# Antibody Fv design against an XRE family transcriptional regulator from Bacillota

Target sequence: MEIKDILSRIGFVRNQANLSARELSGRMGMSPQYMAQVESGRIVLTVEKLLEILEICNFPIDRFFSPDINDYNVDKELEKLINALSTEKKKHIIEFIKN

Starting Fv, with VH and VL each numbered sequentially: VH: EVKLHQSGAELVNPGASVKISCKAPGYTFTDQFTEWVKQRPGHGLEWIGEIFPVNGKTNYNEKFKDKATFTADTSSNTAYMQLSSLTSDDSAVYYCAKWRMDYWGQGTTVTVSS VL: DIELTQSPSSMYASLGERVTITCKASQDIILGLNWFQQKPGKSPKTLIYHASNLIDGVPSRFSGSGSGQDYSLIISSLEFEDMGIYYCLQRGFRGITFGGGTKLELK

A model of the two together, with the target as the first chain:
């Protein structure tokens, strides 16, 4: 995992929270261009600032470093749909997946 | 010492509306969320919601979504909160604030007469 | 939403005493709580952000500690100007919540 991959993931996380780069910069008390400069690699991101971004965006740190981060939206939607299912339908889905 | 400047105290009748203003320095106004807070003895502090002035994006505390409406005027660097259908429960001091609550207005006292 | 339970609700202390105010969150907070002070007739003033970081210009007798759910504001040696009400707060994804406040009065 390279630095450019981490910076790309920050953009993904911010978009998940429905925040523009300018809005997130404002939430952090930074200049309006701060997040755009972070995401483009123009300024160095500290670990403290990364943690602040993840907290503001409500994004799990373990998922941020996961190789399957791109599955986050699918996984989140799947969990929501499964939680709304009856026990009988859950049993049918389990049977489907096993086969 | 950056200060947010709020409009003056309001004495209003039940059922009326009131509009509180909050003026900030230009760069601080557009690029940070303006937060609105209610303070009443016995009820502590309550977050009403926020607005991002440059695009008008708002987030409301669910408790206040039918009570408060936020607007902003970037030409005057002023945010507004309108409180509608006023009752005695709305009598309070209302604050605007910015970024980590480091910049606060002086407060606006709203008194709803009986 | 995260609830913040602050204690005590009020206290008396003498000049020079060590004062400790606590705030308990209903769930873990990654970067920790903020603390602010409100003196009578004055606008609130932030003292500490992210549990332990002192805001510039705040006297060094103020400190913060804690992690997870349990946080404290400490005044190492109380001065007359420290009288007022102290609040904890946090910003979550869905908004800001405040502790109930602690009124600090001179004994």
């Amino acid at each position: 995992m390279e630095i450019k991959d981490i910076l790309s993931r920050i953009g993904f996380v911010r978009n998940q929270a429905n925040l523009s780069a300018r809005e997130l910069s404002g939430r952090m008390g930074m200049s309006p261009q701060y997040m755009a400069q972070v995401e483009s690699g123009r300024i160095v991101l500290t670990v403290e600032k990364l943690l602040e971004i993840l907290e503001i965006c409500n994004f799990p740190i373990d998922r941020f470093f996961s190789p399957d981060i791109n599955d986050y939206n699918v996984d989140k939607e799947l969990e929501k749909l499964i939680n709304a299912l009856s026990t009988e339908k859950k049993k049918h889905i389990i049977e489907f997946i096993k086969n | 010492e950056v200060k947010l400047h709020q409009s003056g105290a309001e004495l209003v009748n039940p059922g009326a509306s009131v509009k509180i203003s909050c003026k900030a320095p230009g760069y601080t106004f557009t690029d940070q969320f303006t937060e609105w807070v209610k303070q009443r003895p016995g009820h502590g502090l309550e977050w009403i919601g926020e607005i991002f002035p440059v695009n008008g994006k708002t987030n409301y505390n669910e408790k206040f979504k039918d009570k408060a409406t936020f607007t902003a005027d970037t030409s005057s660097n002023t945010a507004y909160m309108q409180l509608s259908s006023l009752t005695s429960d709305d009598s309070a001091v209302y604050y605007c604030a910015k970024w980590r609550m480091d910049y606060w207005g002086q407060g606006t006292t709203v008194t709803v007469s009986s | 939403d995260i609830e913040l339970t602050q204690s005590p609700s009020s206290m008396y202390a003498s000049l020079g005493e060590r004062v400790t105010i606590t705030c308990k969150a209903s769930q873990d907070i990654i970067l920790g709580l903020n603390w602010f002070q409100q003196k009578p007739g004055k606008s609130p003033k932030t003292l500490i952000y992210h549990a332990s970081n002192l805001i510039d210009g705040v006297p060094s007798r103020f400190s913060g500690s804690g992690s997870g759910q349990d946080y404290s504001l400490i005044i190492s040696s109380l001065e007359f100007e420290d009288m007022g009400i102290y609040y904890c707060l946090q910003r979550g994804f869905r908004g800001i919540t405040f502790g109930g406040g602690t009124k600090l009065e001179l004994k």

All structures and binding effects described here were computed, not measured.

## 1. VL positions 92 and 93

In CDR-L3, VL glycine 92 was mutated to lysine and phenylalanine 93 to glycine. Gly92 had no stable target contact, while Phe93 lay against target Cys57 and Asn58. In silico, the pair raised affinity, and this variant became the current lead.

Lys92 rested against target Glu55 and Asn58, Gly93 formed a main-chain hydrogen bond with the Glu55 backbone, and VL Ile30 reached target Leu51. Losing the ring may have let the loop settle closer, though neither mutation was tested alone.

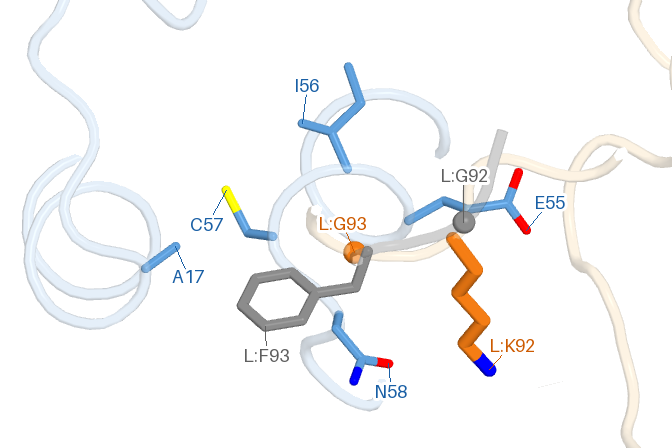
VL phenylalanine 93 to glycine and glycine 92 to lysine near target Glu55, Cys57 and Asn58, with old side chains gray, new ones orange and target residues blue. Throughout, dashed lines are the polar contacts of just the one model drawn; the text follows the consensus of the predictions, so the two can differ.

## 2. VH positions 33 and 54

VH phenylalanine 33 (CDR-H1) was mutated to tyrosine and valine 54 (CDR-H2) to isoleucine. Phe33 had sat against target Glu23 and Arg27, and Val54 against Arg22. Applied to the current lead, the mutations strongly disfavored predicted binding.

Tyr33 kept the old contacts and added target Gly26, but Ile54 only grazed Arg22. Contacts with target Met28, Arg27 and Asn58 were lost elsewhere, despite new polar ones with Glu48 and Glu52. The larger side chains may have disturbed a close fit.

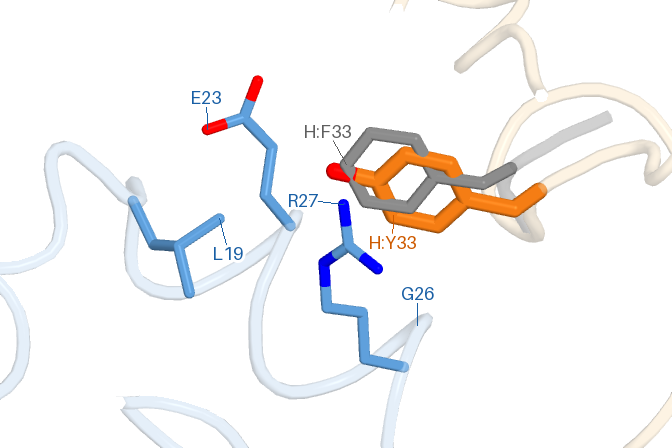
VH phenylalanine 33 to tyrosine beside target Glu23, Gly26 and Arg27.

## 3. VL position 51

VL alanine 51, a CDR-L2 residue with no persistent target contact, was mutated to isoleucine. The short version: likely better binding. The variant became the current lead.

Ile51 did not engage the target either, so contacts did not explain the gain. Indirect support of the neighboring loops was one possibility.

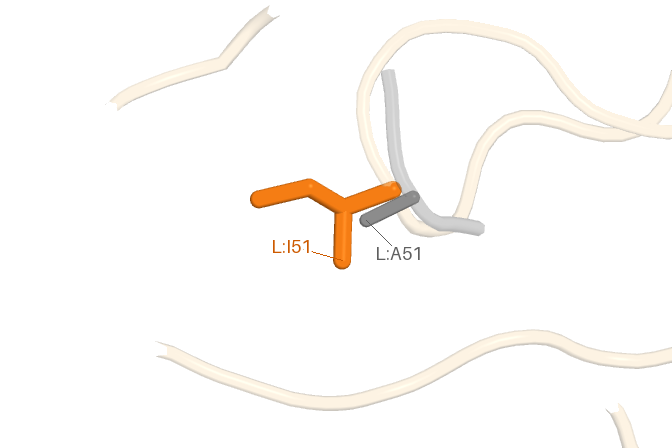
VL alanine 51 to isoleucine, with no target residue close enough to draw.

## 4. VH position 100 and VL position 31

VH arginine 100 (CDR-H3) was mutated to tyrosine and VL leucine 31 (CDR-L1) to phenylalanine. Arg100 had hydrogen-bonded to the target Met28 backbone and formed a salt bridge with Glu52, close to the like-charged Lys49. Leu31 had touched target Leu51 and Glu52, with a backbone hydrogen bond to Glu55. In silico, affinity fell sharply, and the lead was kept.

No reliable binding mode emerged. Removing the arginine's charge or crowding the leucine's site could each have contributed.

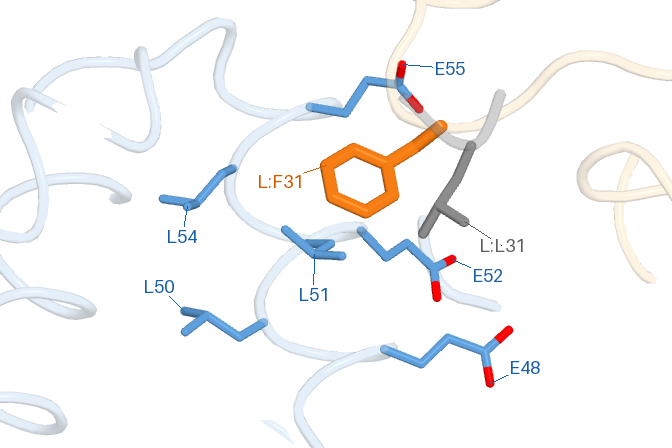
VL leucine 31 to phenylalanine, overlaid on the earlier pose near target Leu51, Glu52 and Glu55.

## 5. VH positions 31 and 33 and VL position 32

This variant combined VH aspartate 31 to phenylalanine, VH phenylalanine 33 to leucine and VL glycine 32 to alanine. Asp31 had formed a salt bridge with target Arg22 and touched Pro32. Phe33 had covered target Glu23 and Arg27, and the Gly32 backbone had hydrogen-bonded to Glu55. Applied to the current lead, the set heavily disfavored modelled binding.

The complex could not be placed with confidence. Depriving target Arg22 of its acidic partner and Arg27 of its aromatic neighbor were both plausible causes.

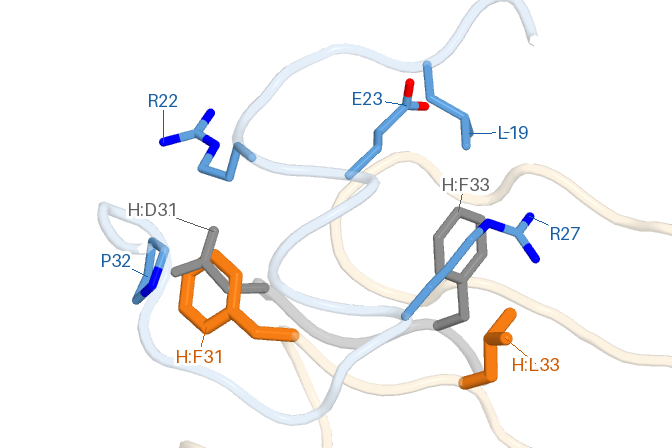
VH aspartate 31 to phenylalanine and phenylalanine 33 to leucine near target Arg22, Glu23, Arg27 and Pro32.

## 6. VH positions 33 and 57 and VL position 91

The mutations were VH phenylalanine 33 to tyrosine, VH lysine 57 to phenylalanine and VL arginine 91 to leucine. Phe33 and Lys57 (CDR-H2) had both touched target Glu23, Lys57 forming a salt bridge with it and a hydrogen bond to the Asn18 backbone. Arg91 (CDR-L3) had lain against target Arg27 despite their like charges. The short version: likely much worse binding.

The predicted pose was uncertain. Any relief of repulsion at Arg27 was apparently outweighed, perhaps by the loss of Lys57's polar bonds.

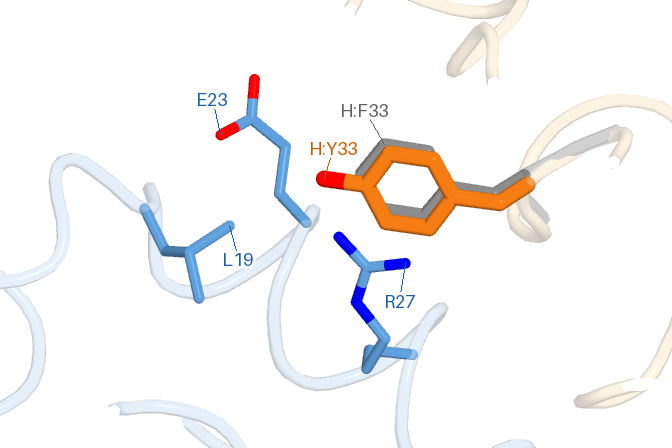
VH phenylalanine 33 to tyrosine, superimposed on the earlier pose with target Leu19, Glu23 and Arg27.

## 7. VH position 33

VH phenylalanine 33, which lay across target Glu23 and Arg27, was mutated to methionine. In silico, this single mutation greatly lowered affinity.

It gave no dependable pose. Hydrophobicity alone seemed insufficient here: a flexible chain probably could not replace a flat ring against these long helix side chains.

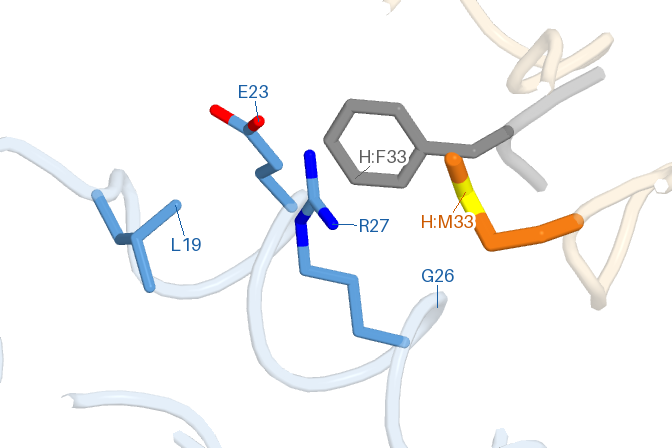
VH phenylalanine 33 to methionine near target Glu23, Gly26 and Arg27.

## 8. VL position 31

VL leucine 31 was mutated to glycine. Its side chain had met target Leu51 and Glu52, and its backbone had bonded to Glu55. Applied to the current lead, the mutation strongly disfavored computed binding.

No convincing complex formed in the model. Glycine could in principle make the same backbone bond, suggesting that the leucine side chain mattered for filling the site or shaping the loop.

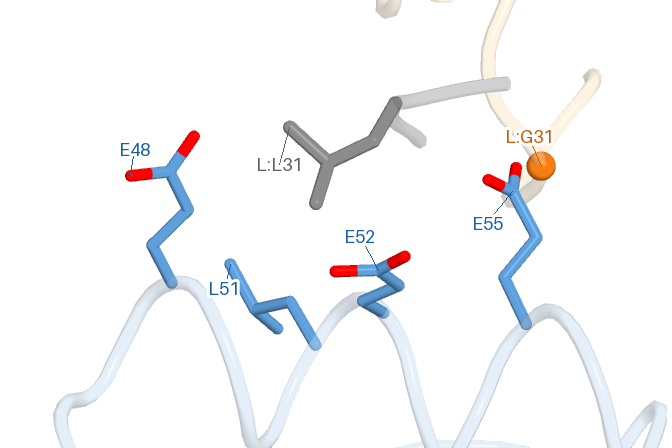
VL leucine 31 to glycine, placed on the earlier pose beside target Leu51, Glu52 and Glu55.

## 9. VH position 33

VH phenylalanine 33, the neighbor of target Glu23 and Arg27, was mutated to tyrosine, this time alone. The short version: likely worse binding.

Tyr33 held target Arg27 but not Glu23. The salt bridge from VH Glu35 to Arg27 also disappeared, while VL Leu31 gained contact with target Glu48. Even an added hydroxyl seemed to upset the fit, although the predicted penalty was smaller than methionine's.

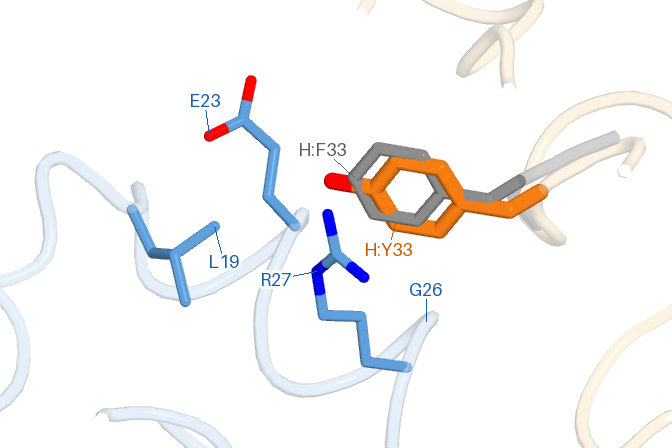
VH phenylalanine 33 to tyrosine with target Leu19, Glu23, Gly26 and Arg27.

## 10. VH position 52

VH phenylalanine 52 in CDR-H2, which rested on target Arg22 and Glu23, was mutated to leucine. In silico, affinity dropped steeply.

The binding mode became uncertain. Leucine probably lacked the broad face needed to cover these side chains, and it could not offer arginine a cation–π interaction.

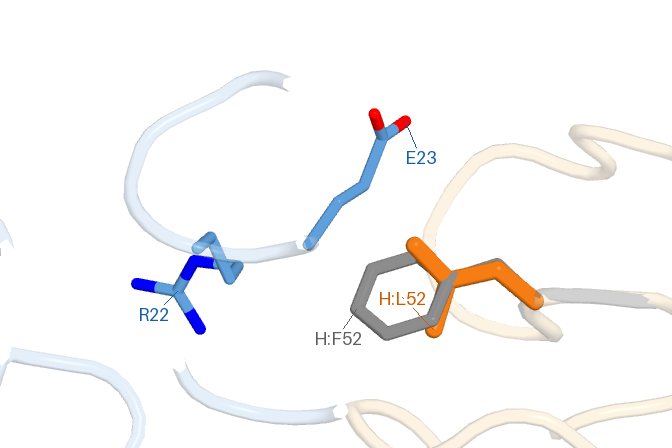
VH phenylalanine 52 to leucine, overlaid on the earlier pose at target Arg22 and Glu23.

## 11. VH positions 50 and 57 and VL position 29

This variant carried VH glutamate 50 to asparagine, VH lysine 57 to glutamine and VL isoleucine 29 to lysine. In CDR-H2, Glu50 had formed a salt bridge with target Arg27, and Lys57 had bonded to Glu23 and the Asn18 backbone. Ile29 had only brushed target Glu55. Applied to the current lead, the combination weighed heavily against predicted binding.

No trustworthy pose was found. Neutral amides cannot form salt bridges, which offered a likely explanation, though Lys29 may also have disturbed CDR-L1.

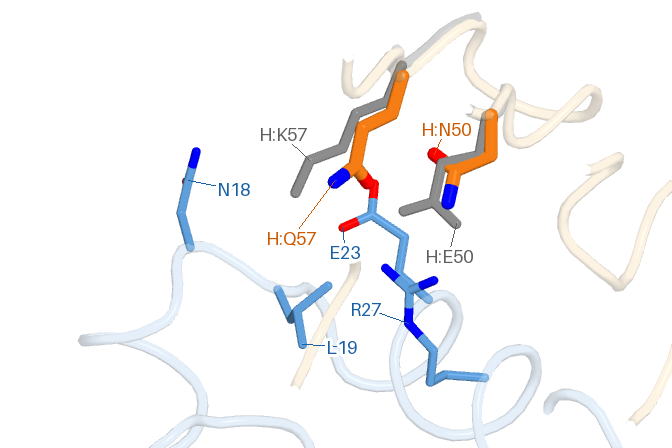
VH lysine 57 to glutamine and glutamate 50 to asparagine, set on the earlier pose near target Asn18, Glu23 and Arg27.

## 12. VH position 102 and VL positions 32 and 53

The mutations were VH aspartate 102 to leucine, VL glycine 32 to leucine and VL asparagine 53 to lysine. Asp102 (CDR-H3) had no lasting target contact, Gly32 (CDR-L1) had a backbone hydrogen bond to target Glu55, and Asn53 (CDR-L2) had just skimmed Glu48. The short version: likely better binding. This variant became the current lead.

Leu32 kept the backbone bond and nestled against target Glu55 and Ile56. Lys53 formed a salt bridge with target Glu48, while Leu102 stayed out of contact. Elsewhere, VL Arg91 bonded to the target Arg27 backbone, and VH Gln32 and Arg100 met Gly26 and Gly29, respectively. The VH Glu35 salt bridge was lost, as were VL Leu31's contact with target Leu51 and VL His50's with Glu52. Added nonpolar contact and charge pairing plausibly outweighed these losses, but no mutation was isolated.

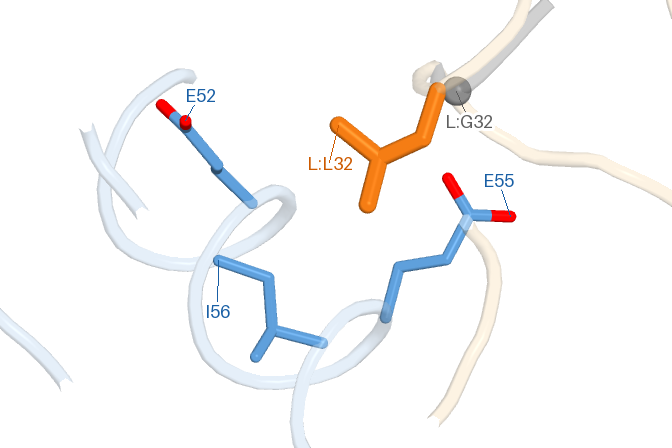
VL glycine 32 to leucine beside target Glu52, Glu55 and Ile56.

## 13. VH positions 33 and 57 and VL position 93

VH phenylalanine 33 was mutated to tryptophan, VH lysine 57 to valine and VL glycine 93 to tryptophan. The old residues had engaged target Glu23 and Arg27 (Phe33), Asn18 and Glu23 (Lys57), and the Glu55 backbone (Gly93). In silico, the variant had far lower affinity.

The pose shifted, and none of the new residues held a consistent target contact. VH contacts with target Arg22, Gly26 and Gly29 were lost too. Bulky rings and a missing charge probably made the original site a poor match.

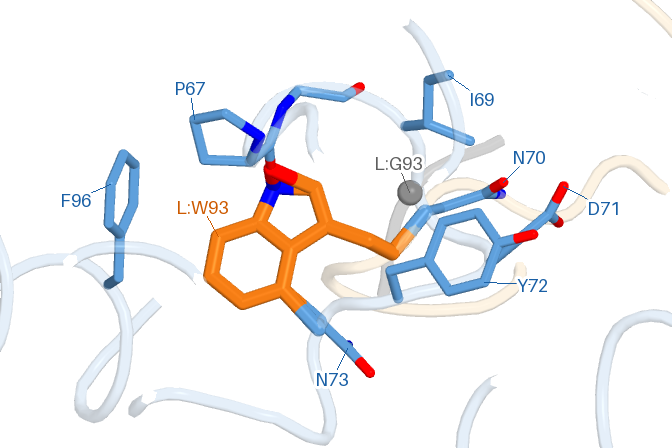
VL glycine 93 to tryptophan, with the old binder laid onto the new pose near target Pro67 to Asn73 and Phe96.

## 14. VH position 52 and VL positions 29 and 31

This variant combined VH phenylalanine 52 to tyrosine, VL isoleucine 29 to proline and VL leucine 31 to tyrosine. Phe52 had covered target Arg22 and Glu23, Ile29 had grazed Glu55, and Leu31 had touched Glu52 while bonding to Glu55 through its backbone. Applied to the current lead, these mutations strongly disfavored expected binding.

The pose was unresolved. Proline may have distorted CDR-L1, or either tyrosine may have been too large for its site.

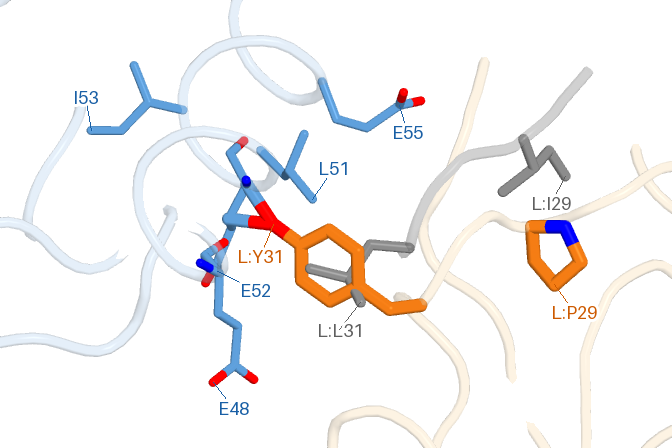
VL leucine 31 to tyrosine and isoleucine 29 to proline near target Leu51, Glu52 and Glu55.

## 15. VL positions 32, 53 and 93

VL leucine 32 was mutated to arginine, lysine 53 to asparagine and glycine 93 to tyrosine. Leu32 had contacted target Glu55 and Ile56, Lys53 had paired with Glu48, and Gly93 had bonded to the Glu55 backbone. The short version: likely far worse binding.

The model settled on no credible arrangement. Asn53 had been compatible with a defined pose in earlier leads, so a charge beside target Ile56 or renewed bulk at VL position 93 seemed the likelier cause.

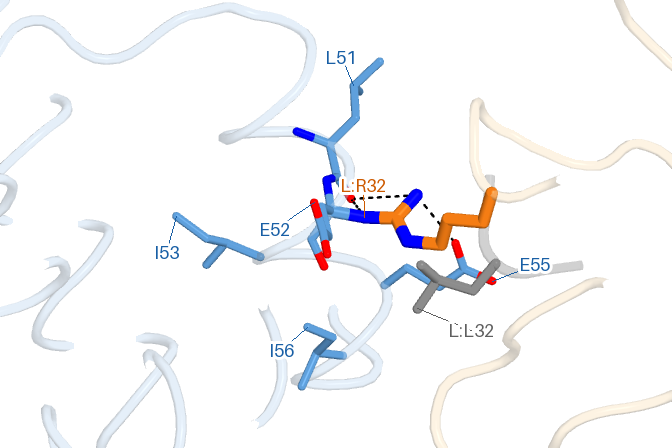
VL leucine 32 to arginine near target Glu52, Glu55 and Ile56.

## 16. VH position 52

VH phenylalanine 52, still against target Arg22 and Glu23, was mutated to threonine. In silico, this reduced affinity substantially, and the lead was kept.

Thr52 made no sustained target contact, and nearby VH Val54 lost target Arg22. New contacts from VH Arg100 to target Arg27 and VL Leu32 to Glu52 did not compensate. As with leucine, the smaller residue apparently could not replace the ring.

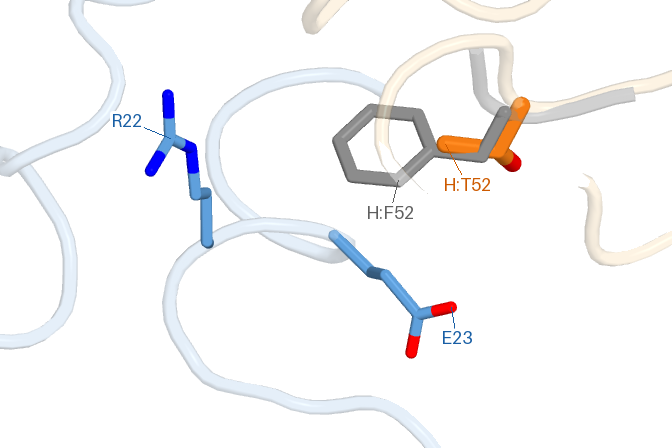
VH phenylalanine 52 to threonine beside target Arg22 and Glu23.

## Final design and target preferences

Variant 12 was the best overall, with a confidently modelled interface and far better predicted binding than the start. It carried VH Leu102 and VL Leu32, Ile51, Lys53, Lys92 and Gly93.

Final sequence: VH: EVKLHQSGAELVNPGASVKISCKAPGYTFTDQFTEWVKQRPGHGLEWIGEIFPVNGKTNYNEKFKDKATFTADTSSNTAYMQLSSLTSDDSAVYYCAKWRMLYWGQGTTVTVSS VL: DIELTQSPSSMYASLGERVTITCKASQDIILLLNWFQQKPGKSPKTLIYHISKLIDGVPSRFSGSGSGQDYSLIISSLEFEDMGIYYCLQRKGRGITFGGGTKLELK

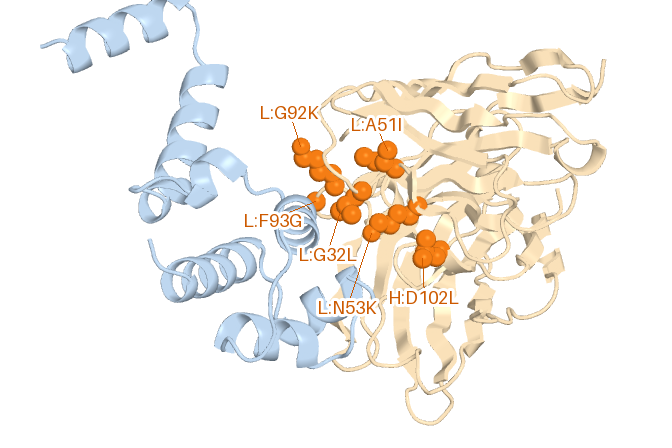
The final complex, with the target pale blue, the binder pale orange and side chains that differ from the start as orange spheres.

On the target helix bearing Arg22, Glu23 and Arg27, the predictions favored phenylalanine at VH positions 33 and 52, with complementary charges around them: VH Asp31 for Arg22, Lys57 for Glu23 and Glu50 for Arg27. Single mutations supported the rings, whereas the charges were only changed in combinations.

On the target helix from Glu48 to Ile56, the favored design hydrogen-bonded to Glu55 through the backbone of VL residues 30 to 32 and 93. It placed aliphatic VL Ile30, Leu31 and Leu32 against the helix, lysines at VL positions 53 and 92 beside target Glu48 and Glu55, and glycine at VL position 93. VL Ile51 helped predicted binding without direct contact.

The predictions argued against replacing either VH phenylalanine or stripping the VL Leu31 side chain. Less certainly, because the evidence came from combined mutations, they also disfavored neutralizing the VH salt bridges, putting arginine at VL position 32, or placing aromatic residues at VL positions 31 and 93.